User: The target is Nephrocystin 3-like N-terminal domain-containing protein, from Chloroflexota.
Target sequence: MSSIPISKTKIIPPSRRPQLLKRKRLLDLMYEALDKKLTLLSAQAGYGKTSLLIDLMNDDNEWKNCWLALDELDSEPQRFAAYFIASIKQQFPEFGKQSNDVLDHMSSFDKDMERLIVTLINELTESVNEFFVIILDDFHLVEESQPIINFVNRFIQLMPENCHLIISSRKIY
Starting binder, a 65-residue minibinder: MEVVIITADKDGDVKVVVIPPDITEEDLKEIVEFASRFVKVKKLTVKPDGSDDKKVKVYDVKYKE
The structures and binding effects discussed here are all computed predictions; none has been measured.
Take the starting design as the first parent. Step one makes two changes in the binder: E to T at position 2, at the start of its first strand, and R to H at position 37, late in its first helix. How does that fare?

Model: It is expected to bind about as well as the parent, so the parent stays. E2 pairs backbone to backbone with the target's Q44 and its side chain rests on Y47. T2 keeps the pairing but touches Q44 instead of Y47. At position 37, R hydrogen-bonds through its side chain to the backbone of the target's E143; H loses that bond, yet still packs on I149 and keeps its own backbone bond to N153. The retained backbone bonds may be why so little changes.

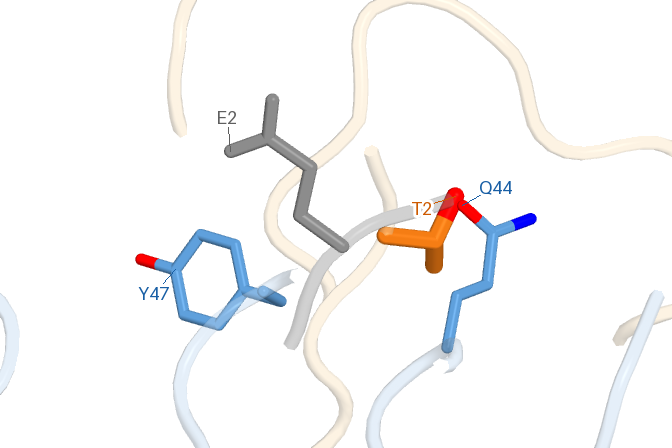
E to T at position 2, with the old side chain in gray, the new one in orange and the target's Q44 and Y47 in blue. Only one of the repeated predictions is pictured each time, with dashes for its possible hydrogen bonds; the text counts only contacts that most of the models share.

User: Next, from the same parent: E to F at position 2, A to F at position 35 in the helix, and V to Q at position 56 in a loop.

Model: No real difference is predicted, and the parent stays again. F2 leaves Y47 and packs on the target's Y173, one aromatic ring against another. F35 fills out a spot where A35 has only slight contact with L40, and now reaches L38 as well. Q56 gives up V56's faint touch on R25 and L29. Elsewhere, the binder's F38 loses its contact with L40, and D53 its salt bridge with R25. The added aromatic contacts may simply be offset by those losses.

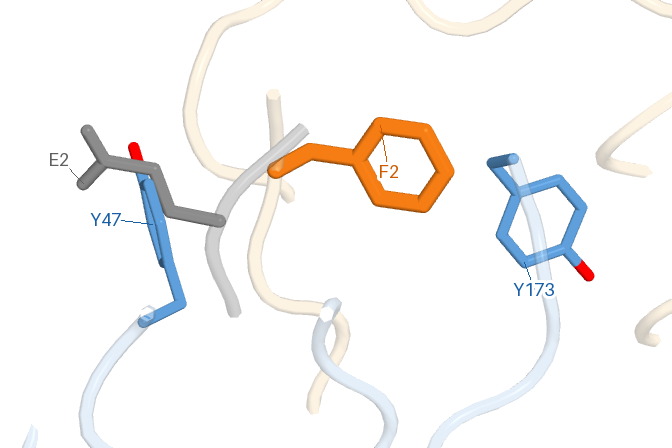
E to F at position 2, shown with the target's Y47 and Y173.

User: Now a single change: F to Y at position 34, in the middle of the helix.

Model: This one outperforms the parent by a wide margin in silico, and becomes the new parent. F34 packs only on the target's L40. Y34 keeps that contact, adds E143, K171 and I172, and hydrogen-bonds to E143 and S169. A few contacts elsewhere are lost, such as I5 on L41 and F38 on I149. The likely reason is that tyrosine keeps the aromatic ring while its hydroxyl offers polar neighbors a partner that phenylalanine lacks.

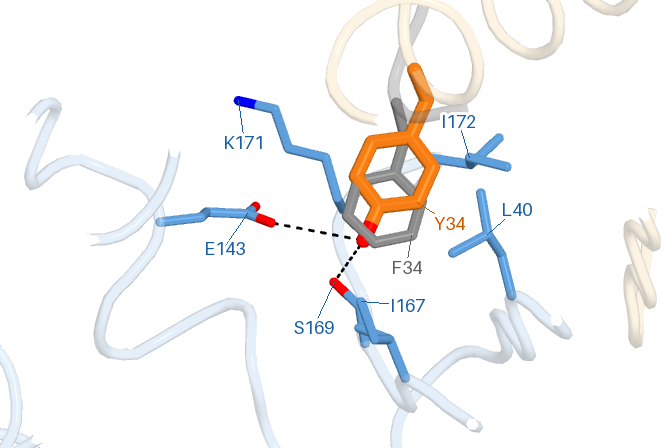
F to Y at position 34, shown with the target's L40, E143, I167, S169, K171 and I172.

User: With Y34 in the parent, what if E becomes K at position 2, Y goes back to F at position 34, and A becomes K at position 35?

Model: The trio underperforms badly in silico, so the parent is kept. The model no longer settles on a clear placement for the binder, which leaves no new contacts to read. What is at stake is Y34's bonds to E143 and S169, plus E2's packing on Y47 and its backbone bond to Y173. Losing the hydroxyl at position 34 is a plausible contributor, but the three changes come together and the blame can't be divided.

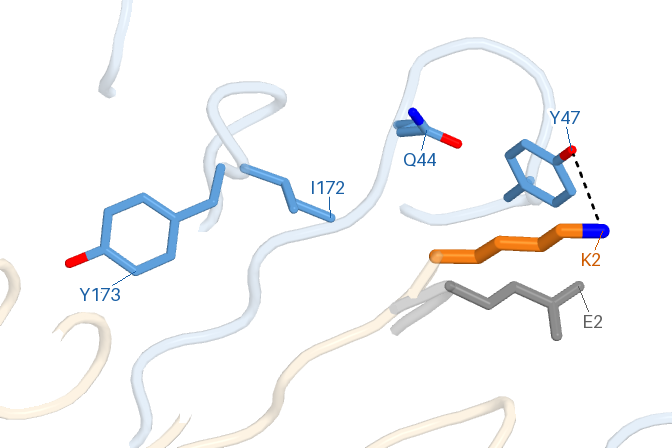
E to K at position 2, shown with the target's Q44, Y47, I172 and Y173.

User: Three changes along the first strand: V to E at position 3, T to V at position 7, and A to I at position 8.

Model: The result is expected to be a weaker binder, and the parent stays. E3 packs on the target's A43 but drops V3's backbone bond to Y173. V7 still touches A33 and gains K36; I8 keeps its backbone pairing with K37 and L38 and adds L40. Meanwhile M1 loses Y173, E2 loses Y47, and D9 loses its salt bridge with K36. One candidate cause is the charge that E3 places against nonpolar A43, though the step doesn't isolate it.

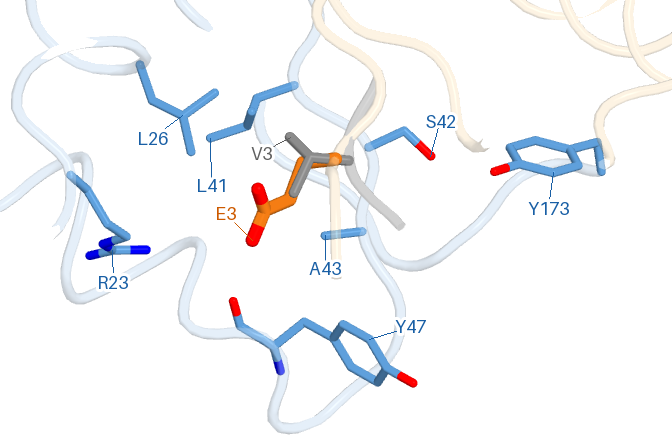
V to E at position 3, shown with the target's R23, L26, L41, S42, A43, Y47 and Y173.

User: E to K at position 2 again, this time with D to G at position 49, in a loop.

Model: The prediction is close to a tie, and the parent stays. K2 still packs on Y47, and pairs through its backbone with Q44 where E2 bonds to Y173. D49 makes a salt bridge with the target's R25, and G49, having no side chain to offer, makes no steady contact. So that salt bridge appears to add little here. The result also suggests that K2 was not, by itself, what sank the earlier trio.

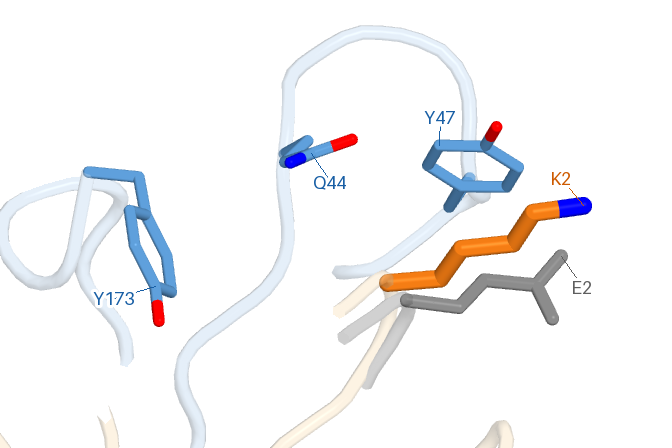
E to K at position 2, shown with the target's Q44, Y47 and Y173.

User: What about E to M at position 2, R to K at position 37, and F to S at position 38, the last two being neighbors near the end of the helix?

Model: It is expected to be a far weaker binder, and the parent holds. Again the model finds no clear placement. In the parent, F38 sits among the target's L40, F139, V152, I156 and I167, an almost entirely greasy group. R37 bonds to the backbone of E143 and, through its own backbone, to N153. Swapping a large aromatic for small, polar serine is the most obvious suspect, but this step alone can't prove it.

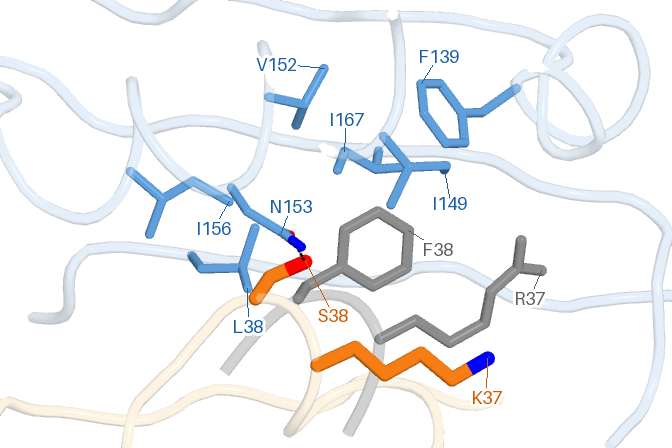
F to S at position 38 and R to K at position 37, shown with the target's L38, F139, I149, V152, N153, I156 and I167.

User: Back to the loop, with one change: D to Y at position 49.

Model: Predicted binding hardly moves, so the parent is unchanged. Y49 trades the salt bridge with R25 for packing on R25, L26 and L29. V3 also picks up Y47, while I19 loses L26 and Y34 loses K171. As with G49, removing the charge costs nothing noticeable; the new ring's contacts may be balanced by what is lost nearby.

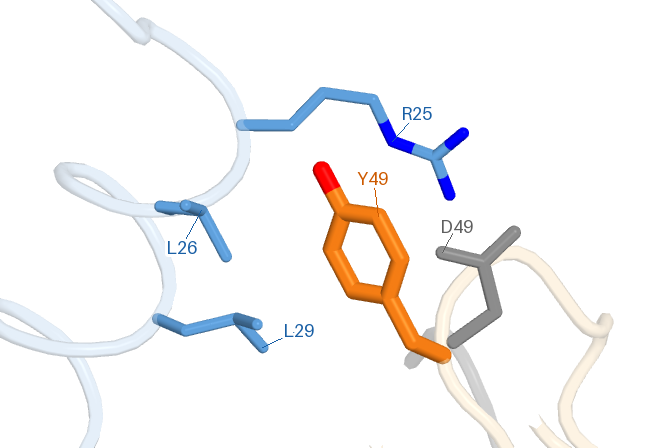
D to Y at position 49, shown with the target's R25, L26 and L29.

User: Position 38 once more: F to P there, with E to S at position 2 and V to Y at position 39, just past the helix.

Model: It falls far short of the parent in silico, so nothing is carried forward. No clear placement emerges, so the contacts can't say exactly why. F38's broad nonpolar packing is gone, and proline is a poor fit within a helix, which makes P38 a reasonable suspect. V39 has only slight contact with L38 and I156 to begin with. This is the second group without F38 to lose its placement.

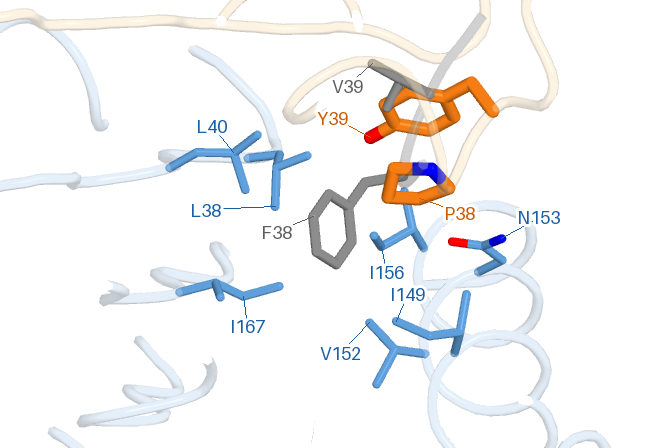
F to P at position 38 and V to Y at position 39, laid onto the earlier design's pose, with the target's L38, L40, I149, V152, N153, I156 and I167.

User: Now V to M at position 3, in the strand, and E to K at position 30, in the helix.

Model: The pair outperforms the parent in silico, and both changes are carried forward. V3 has a backbone bond to the target's Y173. M3 keeps it and sends a longer nonpolar side chain onto L41, A43 and L52. Position 30 only grazes I172, as E or as K. The contacts therefore point to M3 as the likelier source of the predicted gain, though the two were not separated.

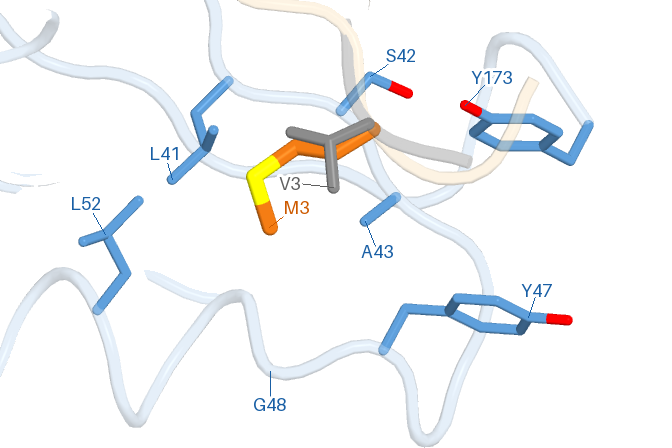
V to M at position 3, shown with the target's L41, S42, A43, Y47, G48, L52 and Y173.

User: With M3 and K30 in place, try I to V at position 19 in the second strand, K to P at position 30, and A to K at position 35.

Model: This is expected to bind far more weakly, and the parent stays. The individual contacts don't look disastrous: V19 still packs on L26, and K35 even gains hydrogen bonds to S42 and to the backbone of K171. P30 loses the slight touch on I172, and both E2 and M3 lose their backbone bonds to Y173. Proline inside a helix may be the trouble, but K35 can't be cleared, as it was also in the earlier trio that failed.

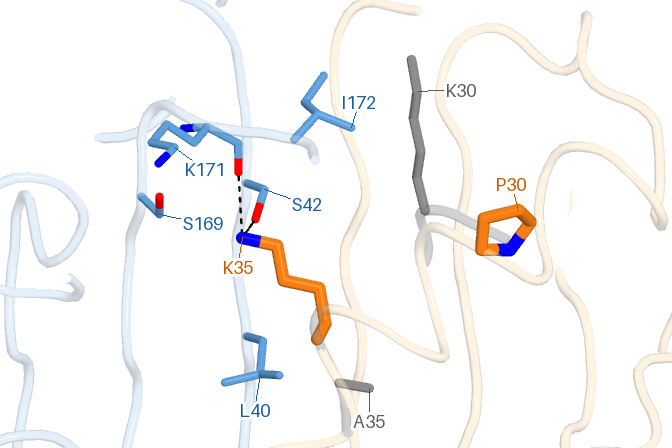
A to K at position 35 and K to P at position 30, shown with the target's L40, S42, S169, K171 and I172.

User: A single loop change: P to D at position 20.

Model: The variant underperforms in silico, and the parent is kept. P20 makes no steady contact, whereas D20 packs on and hydrogen-bonds to the target's Y173. E2 also gains a salt bridge with K171. Against that, E2 and M3 lose their backbone bonds to Y173, and M1 shifts from Y173 to Y47. It seems the new polar contacts don't repay the disturbed strand end.

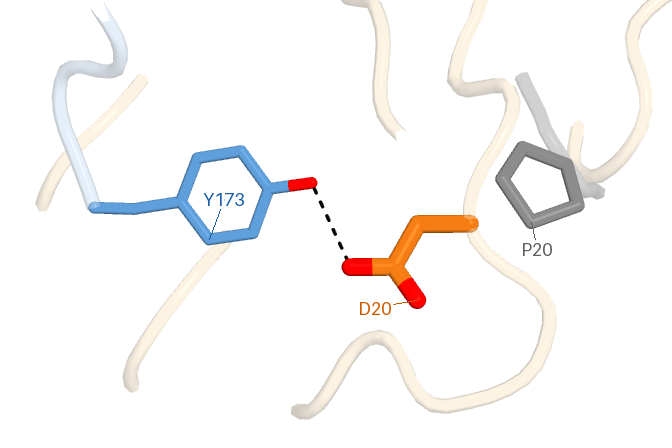
P to D at position 20, shown with the target's Y173.

User: Three small replacements: M to P at position 1, T to S at position 7, and A to T at position 35.

Model: Together they are expected to make a stronger binder, and all three join the parent. P1 still packs on Y173 and adds a backbone bond to it. S7 keeps T7's contacts with A33 and K36. T35 packs on L40, which A35 barely reaches. V4 and D27 also gain Y173, and I19 gains L29. More contact around Y173 fits the improvement, but no single change can claim it.

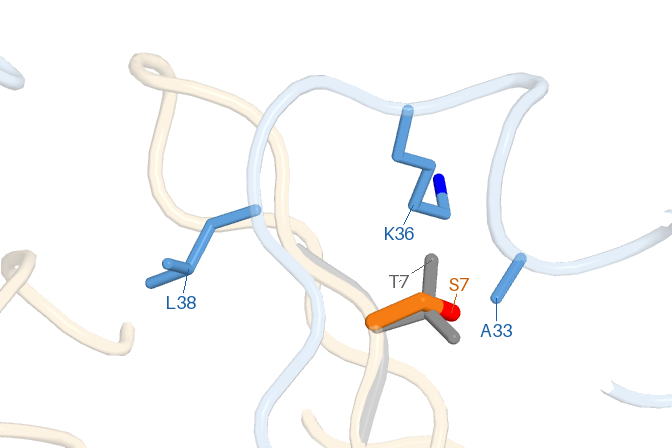
T to S at position 7, shown with the target's A33, K36 and L38.

User: Position 49 again, now D to E.

Model: It comes out level with the parent, which stays. E49 preserves the negative charge and the salt bridge with R25, and packs on R25 too. D9 loses its side-chain bond to the backbone of K37. With G, Y and E all giving about the same prediction, this site looks tolerant.

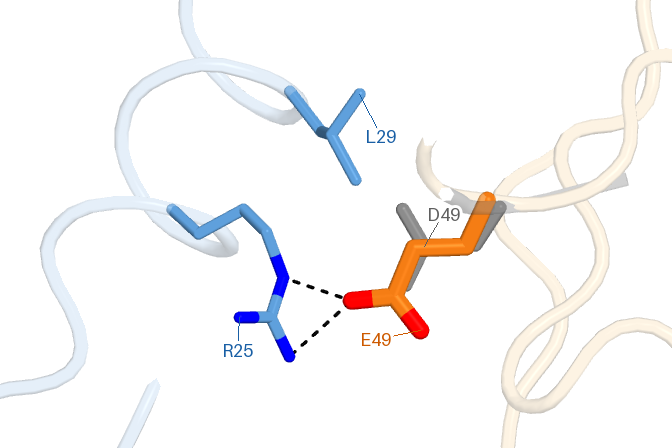
D to E at position 49, shown with the target's R25 and L29.

User: And I to V at position 31, in the helix?

Model: There is next to no predicted effect, so the parent is retained. I31 packs on the target's I172 and Y173, and V31 does the same. The only listed loss is, again, D9's bond to the backbone of K37. Valine is slightly smaller but just as nonpolar, which probably explains the tie.

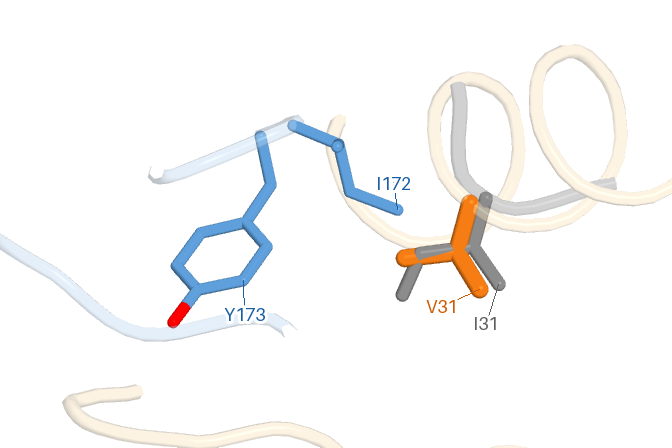
I to V at position 31, shown with the target's I172 and Y173.

User: Then V to I at position 4 and A to V at position 8, both in the first strand, plus Y to E at position 63 in a loop.

Model: The group is predicted to bind less well, and the parent stays. I4 keeps the backbone pairing with S42 and the packing on Y173, and adds I172. V8 keeps all of A8's contacts, and position 63 has no steady contact either way. The losses lie nearby: P1 leaves Y173, E2 loses its backbone pairing with Q44, and D9 no longer packs on K36. Extra bulk in the strand may disturb its fit, but the contacts don't settle it.

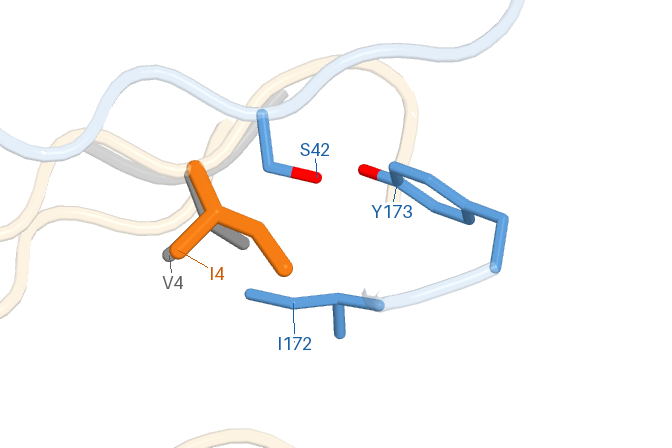
V to I at position 4, shown with the target's S42, I172 and Y173.

User: Finally, R to K at position 37 by itself.

Model: The two are predicted to be about equal, and the parent stays. K37 loses R37's side-chain bond to the backbone of E143, but still packs on I149 and keeps its backbone bond to N153. That makes K37 an unlikely culprit in the earlier group that paired it with S38.

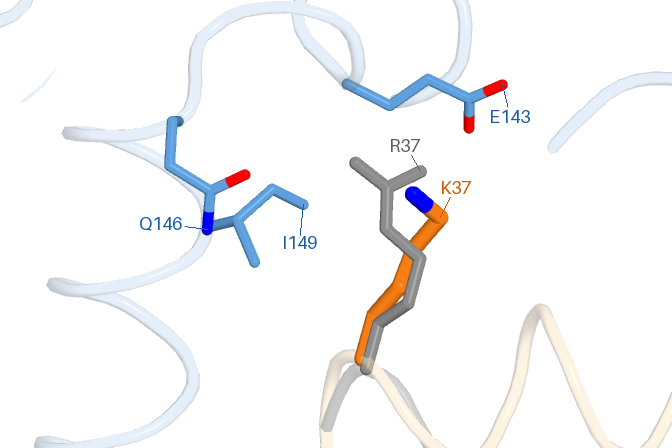
R to K at position 37, shown with the target's E143, Q146 and I149.

User: So which design is best overall, and what does it carry?

Model: The best is the parent left standing after the three-change step at positions 1, 7 and 35. Relative to the start it has P1, M3, S7, K30, Y34 and T35, and it is predicted to be a far stronger binder than the starting design.
Final sequence: PEMVIISADKDGDVKVVVIPPDITEEDLKKIVEYTSRFVKVKKLTVKPDGSDDKKVKVYDVKYKE

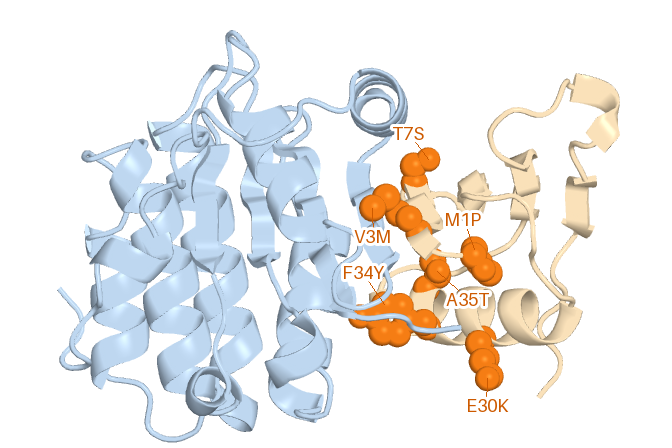
The whole final complex, with the target in pale blue, the binder in pale orange and the side chains that differ from the start as orange spheres.

User: What does this target want from a binder, then?

Model: The predictions favor two surfaces working together. The first is a strand, binder positions 2 to 8, pairing through its backbone with the target's own strand from K37 to S42 and on to Q44. Position 3 favors a long nonpolar side chain such as M, over L41, A43 and L52. Position 8 is best left as small A: both groups that enlarged it were predicted to be worse, though other changes came along. Position 2 looks forgiving, since T, F and K each appear in a group that ties. D9 suits the target's positively charged K36, although it was never changed directly.

The second surface is the helix. Position 34 wants Y, with a ring for L40 and a hydroxyl near E143 and S169; this is the clearest lesson, because F to Y was tested alone. Position 38 appears to need a large nonpolar side chain such as F, amid L40, F139, V152, I156 and I167. Position 31 accepts I or V against I172 and Y173, and position 37 accepts R or K.

What to avoid: D at position 20, which was predicted to be worse on its own, and, with less certainty, a charge at position 3, proline at positions 30 or 38, and K at position 35. Position 49 is a poor place to look for gains, as its salt bridge with R25 seems dispensable. A new contact is not enough by itself; the predictions favor changes that add contact while leaving the strand's backbone bonds and its hold on Y173 intact.